# Fitting a helical minibinder to a Plantactinospora STAS domain

The chemical problem at this site was that greasy and polar groups lay side by side. The target, a STAS domain-containing protein from Plantactinospora, offered a patch of leucine, isoleucine and valine, bordered by serines and charged side chains. Covering the patch means displacing water from some of those neighbours, so a binder has to replace their hydrogen bonds or pay for the loss. All structures and binding outcomes here were computed, not measured.

Target sequence: MVMTAGPLRVDVVERDRPSVTLRLAGDLAFDTSAQLLRAAERLLAEGYCRLRIDLAALRLCDSSGLSALIEVHHAARDAGGWMRPVGPSRPLLGLFARTGLDRVFLLDGTPVGDRATG

Starting minibinder, 64 residues: MSIAFRILRKNSRKKEKKAHKKYQKALKEAGGDPESAKEIFEEYMKANLEIIKKFVKLLFEHKL

Here is the predicted structure of the unmutated complex.
């Protein structure tokens, strides 16, 4: 048995159609990102197009994990909704900021840099 | 999702797999040593950041 990635848990913790909250724990990475994609695909097929992805218990997120979040974001938008990460750790929030992903996911509905005085 | 994003993801997948495998192996060999693990994680994320920045650039260019 070769362990190439830590486990990922994906739990549905709240359903209020068209909204749903998924809680992620562990590693969202190359070997585990498909679990998120499958869960999101099922929820979208059930009519949940507003996906909150709770990242508070997420330990690791690599480029495959971020790509999976982008794919979920795209799929939710295609269904007329959105995807938003919720509660990322401080290191993960820094990763989002360094890559610009915090602007893609509409983390709080306030555009980045809209507080410029003019 | 733009066609360009799907192509970029396909082309980067081999690099991602290789980097992830090296990271997991190095963590295993480090045996919980936090200084080694920090260095290994930083190198891993550096490679990932380049890939992710390209994804995000494409998303903004294609309004994803």

The starting model laid two helices across the site. Helix 1 ran past target I70, E71, S64 and F30. Helix 2 presented Y44 and N48 to the polar stretch at target D62 and S63, while its I52, F55, V56, L59 and F60 covered the patch around target L66, I70, L101 and V104. Each trial made one or more swaps in the best design so far, which I call the baseline, and was judged against it.

## The binder's ends and the region around target F30

Trial 1, K63→G: a worse predicted binder. Binder K63, in the C-terminal loop, had made a backbone hydrogen bond to target R77, and the glycine variant could not be placed on the target with confidence. Glycine keeps the backbone atoms needed for that bond, so the cause may have been a more flexible tail or the missing charge. The starting design remained the baseline.

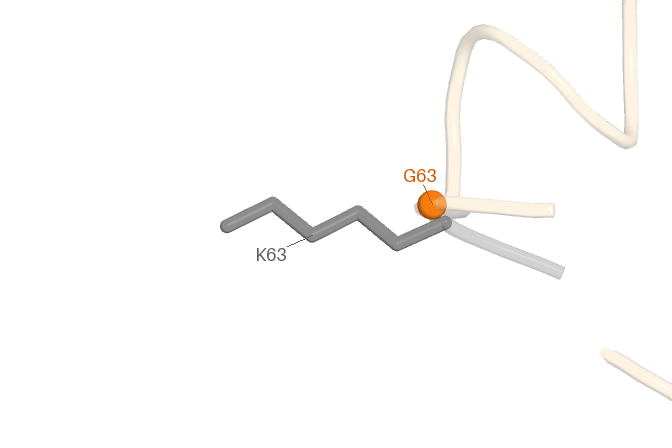
Close-up of K63→G, with the old side chain gray and the new residue orange; target residues are blue in these views, but none is near enough to be drawn here. The close-ups each come from a single predicted structure, whose polar contacts are dashed; the discussion ignores those that don't recur across predictions.

Trial 2 evaluated H20→T, and the result was predicted to bind more loosely than the baseline. Binder H20 on helix 1 had rested against target F30, and with threonine there no dependable binding geometry emerged. A flat imidazole can lie against a phenyl ring, whereas threonine is short, branched at its beta carbon and less comfortable in a helix. Any of those differences might have mattered.

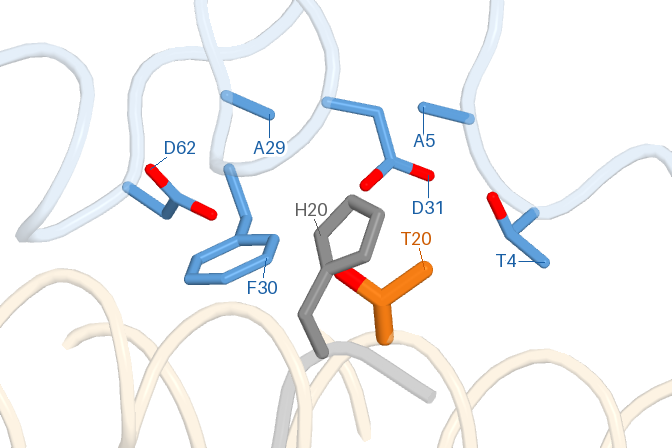
H20→T laid onto the earlier design's pose, near target A29, F30, D31 and D62.

After Y23→A in trial 3, the binder showed a loss in computed affinity. Binder Y23, further along helix 1, had no consistent contact with the target, yet the alanine variant lacked a reliable docked position. The contacts did not explain this, although so large a ring could have been supporting the binder's own fold.

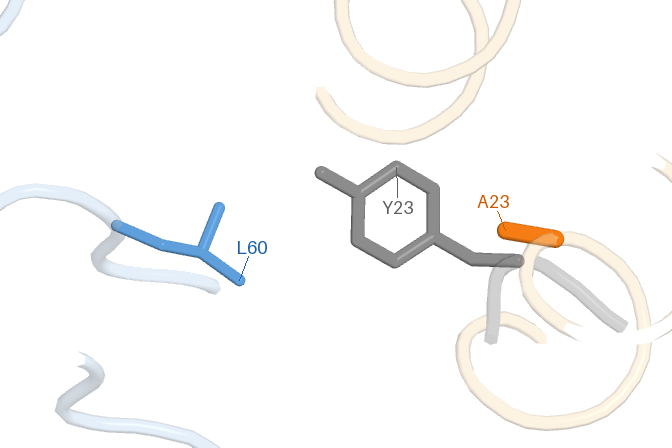
Y23→A laid onto the earlier design's pose, beside target L60.

In trial 4, the M1→P/F5→Y variant underperformed the baseline in predicted binding. Binder M1, in the N-terminal loop, had leaned on target H74, and F5 on helix 1 had met target I70. The swaps removed a long, flexible hydrophobic side chain and added a hydroxyl to the ring. The resulting complex was too uncertain to interpret, and neither swap could be blamed separately.

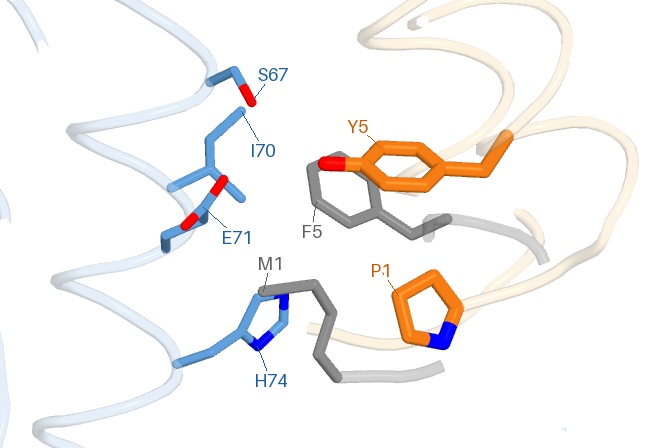
M1→P/F5→Y, with target S67, I70, E71 and H74.

Trial 5, F5→L/K53→M: a poorer binder by prediction. Leucine offered less surface than the F5 ring that had met target I70. On helix 2, methionine removed the charge of binder K53, which had only grazed target R98 and T99. Taking a positive charge away from an arginine sounds helpful, but the model gave no trustworthy arrangement in which to examine either swap.

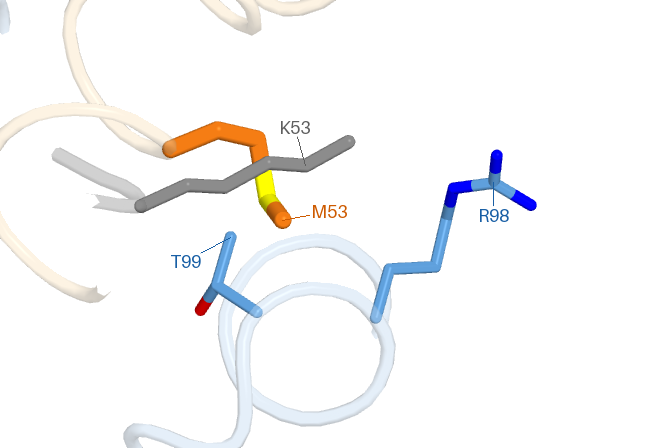
The K53→M swap, beside target R98 and T99.

Trial 6 tested H20→A, which gave a looser modelled binder than the baseline. The histidine ring next to target F30 was gone again, and again the binder's placement was uncertain. Alanine is an excellent helix former, so poor helix propensity could not account for both this result and the threonine one. The simpler inference was that the histidine side chain itself contributed.

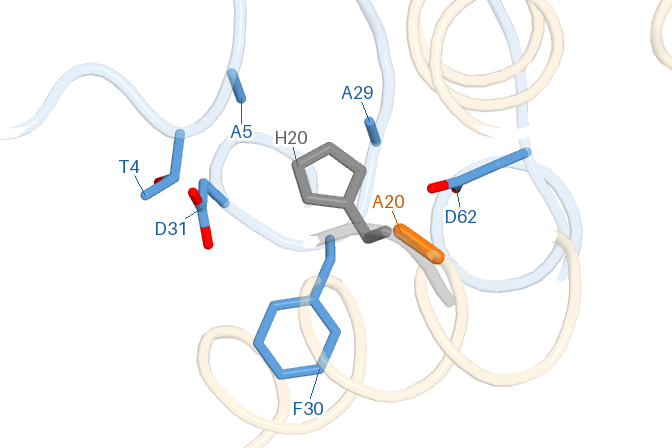
H20→A laid onto the earlier design's pose, with target F30 and nearby T4, A5, A29, D31 and D62.

After M1→T/K53→H in trial 7, expected affinity fell below the baseline's. Threonine shortened the binder side chain that had reached target H74, and histidine put a shorter, mostly neutral group where K53 had brushed target R98 and T99. No convincing complex was obtained, so the loss could not be assigned to either position.

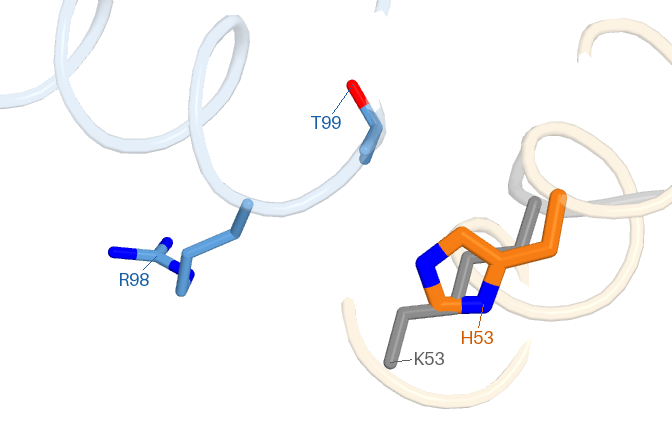
The K53→H swap, with target R98 and T99.

In trial 8, predicted binding of the M1→P/Y23→M variant fell short of the baseline. The binder gave up the methionine that had touched target H74, along with an aromatic ring that had no regular partner on the target. Its docking was unresolved. Both variants lacking Y23 had now fared worse, though the accompanying proline made this one weaker evidence. The baseline was still the starting design.

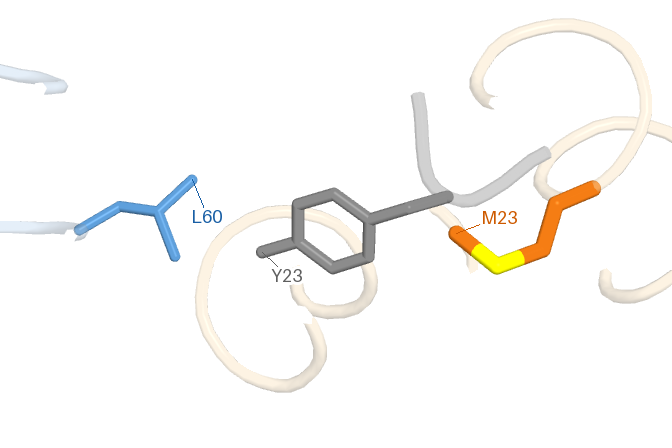
Y23→M laid onto the earlier design's pose, next to target L60.

## The start of helix 1 and the target's serine cluster

Trial 9, I3→P: a far better predicted binder. Neither isoleucine nor proline at this position, at the start of helix 1, kept any steady contact with the target. Elsewhere, binder E16 shifted its packing from target S63 to S64, binder F41 left target L60, and binder Y44 lost its packing against target D62.

Those changes did not account for so large a gain. Proline is well tolerated in the first turn of a helix, where its missing amide hydrogen costs little and its ring restricts the backbone. It may therefore have helped define the start of the helix. I3→P was carried forward as the new baseline.

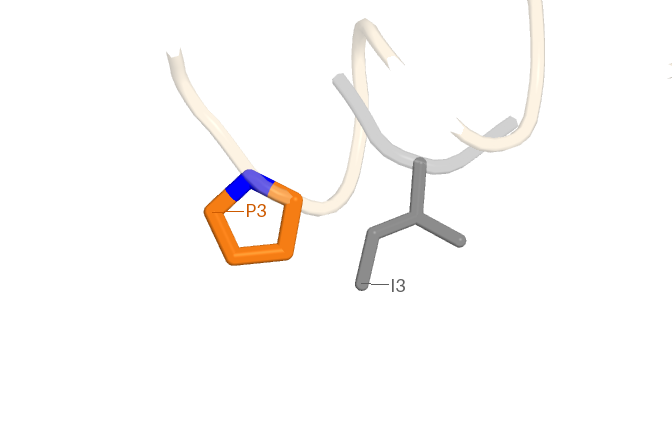
Close-up of I3→P, with no target residue near enough to be drawn.

Trial 10 evaluated F5→Y/N48→G, and the result was a tighter predicted binder than the baseline. In the proline-containing model, binder F5 had touched target I70, E71 and H74, and tyrosine kept only H74. Binder N48 on helix 2 had hydrogen bonded to the backbone and side chain of target S63, which glycine hardly reached.

Meanwhile binder F41, Y44 and L49 settled against target L60, D62 and L95, respectively. Binder M1 came away from target H74, and E16 lost its hydrogen bond and packing with target S64. One reading is that removing the asparagine let helix 2 seat better, which outweighed the lost hydrogen bonds, but this trial could not divide the credit. Both swaps entered the baseline.

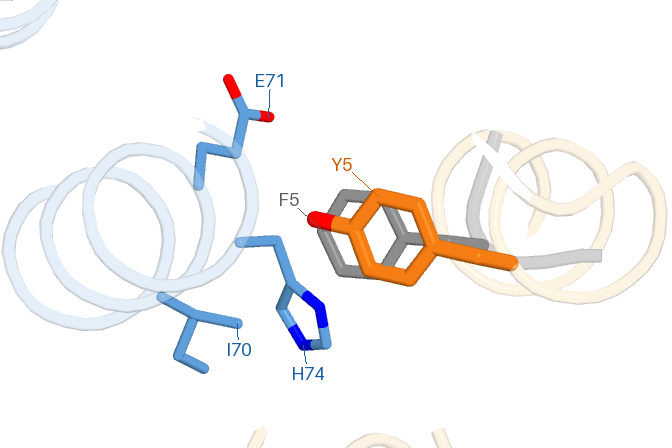
The F5→Y swap, with target I70, E71 and H74.

After E16→M in trial 11, computed affinity was about level with the baseline. Binder E16, midway along helix 1, had by now been hydrogen bonding to target S67. Methionine instead lay against target S63 and S67, and binder R13 gained a salt bridge to target E71. The new contacts may have roughly repaid the lost hydrogen bond. The swap was not kept.

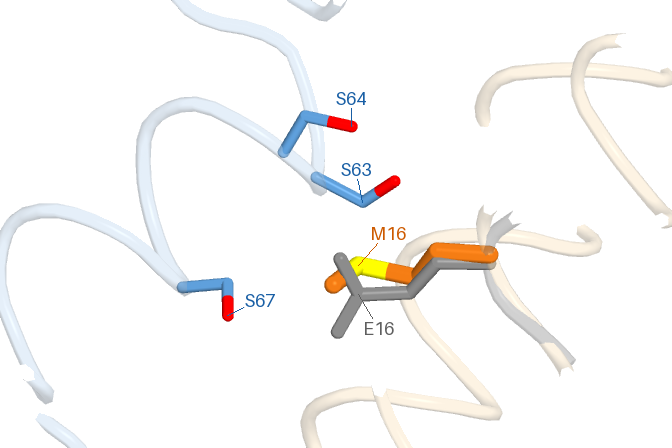
E16→M, among target S63, S64 and S67.

## Along both helices and their rim

In trial 12, the K38→L variant underperformed the baseline in modelled binding. Binder K38 on helix 2 had no lasting target contact, and leucine only skimmed target M3. Binder M1 regained target H74 and R9 formed hydrogen bonds to target S67. However, binder K17 left target F30, F41 left target L60, and Y44 lost its hydrogen bond to target D62.

This pattern suggested that the binder had tilted toward one end of the site at the other's expense, while the leucine found little to bury itself against. The baseline kept K38.

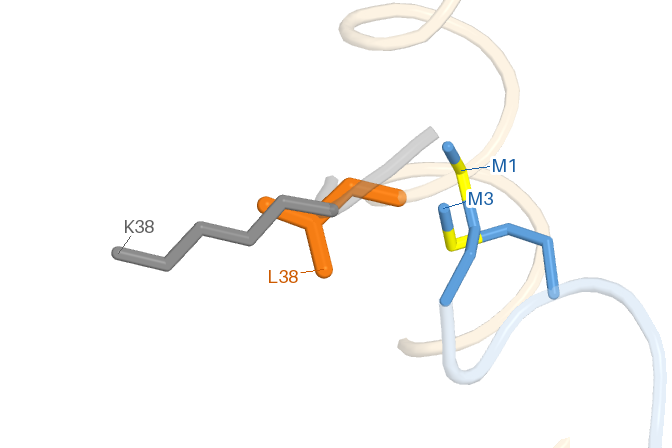
K38→L, near target M1 and M3.

Trial 13, E16→L: a better predicted binder. The glutamate's hydrogen bond to target S67 gave way to leucine resting against target S63, and binder R13 again formed a salt bridge with target E71.

Methionine had also removed the charge, touched target S63 and brought in that salt bridge, without a net gain, so these features alone could not explain the improvement. Leucine has fewer rotatable bonds, and it may have fitted the space at a smaller cost in flexibility. E16→L joined the baseline.

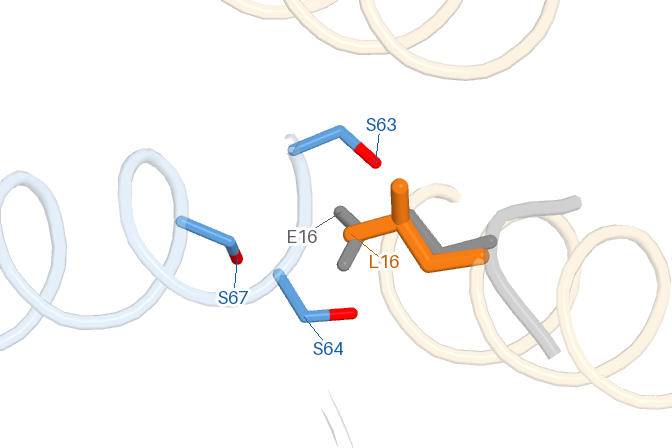
E16→L, among target S63, S64 and S67.

Trial 14 tested K46→E, and the result was predicted to bind about as tightly as the baseline. Binder K46 on helix 2 had no stable partner on the target, whereas glutamate formed a salt bridge with target R98. Exposed ion pairs often yield little because both charges are already well hydrated, which may be why this one brought no clear benefit. The lysine stayed.

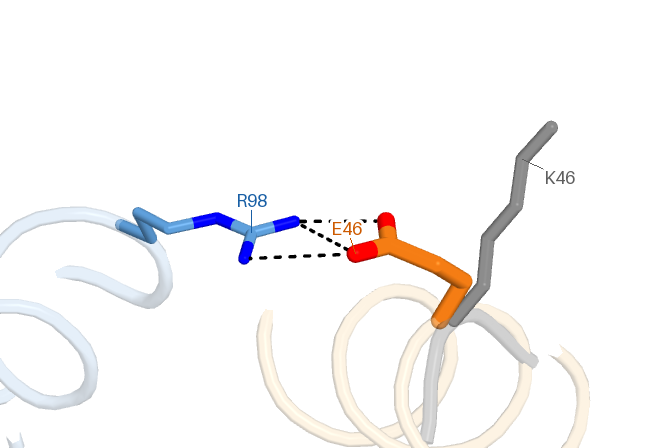
K46→E, beside target R98.

After Y5→F in trial 15, the binder showed rough parity with the baseline in predicted affinity. Either ring sat against target H74, so the hydroxyl appeared dispensable. This reversal also pointed to N48→G as the likelier source of the gain in trial 10, with the caveat that binder position 16 had changed in between. The baseline retained Y5.

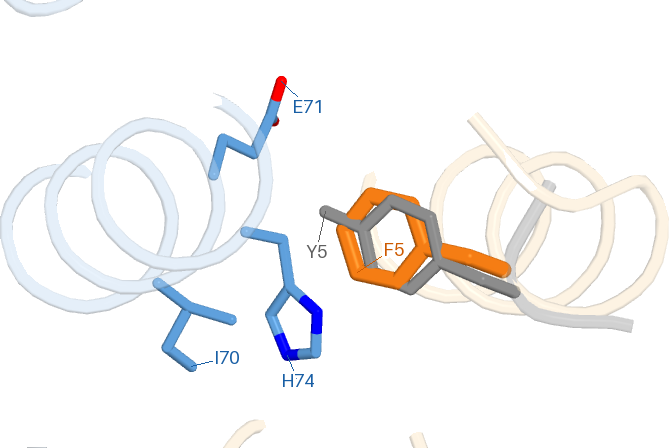
Y5→F, with target I70, E71 and H74.

In trial 16, the A37→D variant's computed binding roughly paralleled the baseline's. Binder A37 on helix 2 had made no persistent target contact, and aspartate came only fleetingly close to target M1 and M3. Those methionine side chains offer a carboxylate little, consistent with a position at the fringe of the interface. The swap was not carried forward.

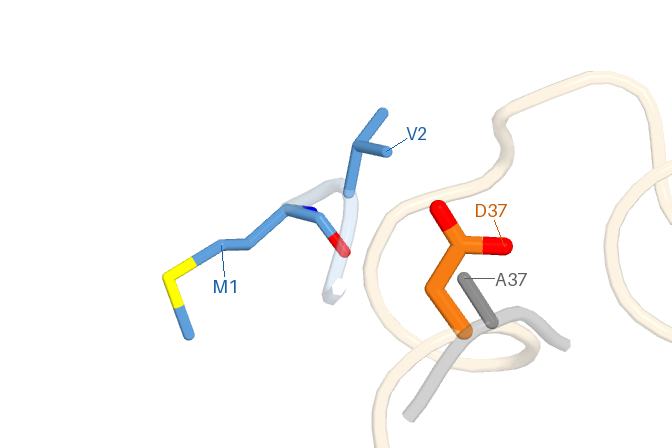
A37→D, near target M1 and V2.

## The interface as a whole

The best design overall came from trial 13. It carried I3→P/F5→Y/E16→L/N48→G, had a confidently modelled interface, and was predicted to bind far better than the starting design.

Final sequence: MSPAYRILRKNSRKKLKKAHKKYQKALKEAGGDPESAKEIFEEYMKAGLEIIKKFVKLLFEHKL

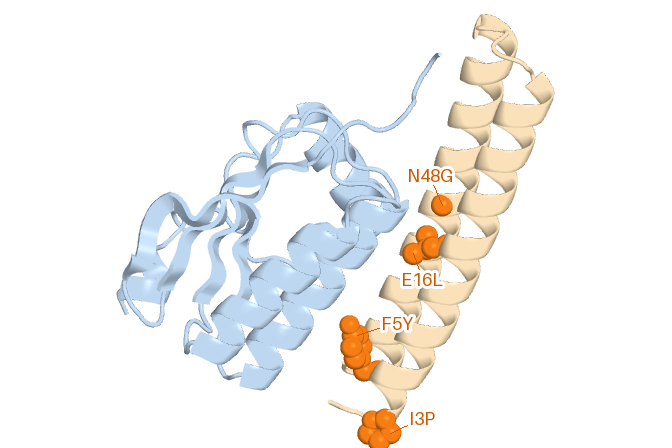
The whole final complex, with the target pale blue, the binder pale orange and the side chains that differ from the start shown as orange spheres.

The predictions favored a binder whose helix 2 presented a continuous hydrophobic face. In the final model, binder L49 and I52 covered target L95, T99 and L66, while F55, V56, L59 and F60 reached target I70, L101, H74 and V104, respectively. Binder Y44 supplied a hydrogen bond to target D62, and on helix 1, R9 and R13 paired with target E71. None of these binder positions was swapped, so their importance rested on modelled contacts alone.

Among the binder positions tested, the predictions favored proline at 3, an aromatic ring at 5 against target H74, leucine at 16 against target S63, and probably glycine at 48 beside that same serine. They also favored keeping histidine at 20 against target F30 and tyrosine at 23, which in the final model hydrogen bonded to the backbone of target M3.

They argued against small side chains at binder positions 20 and 23, glycine at 63 and leucine at 38, and gave no clear reward for acids at 37 or 46. Around the target's serines, they appeared to favor a close fit over keeping every available hydrogen bond.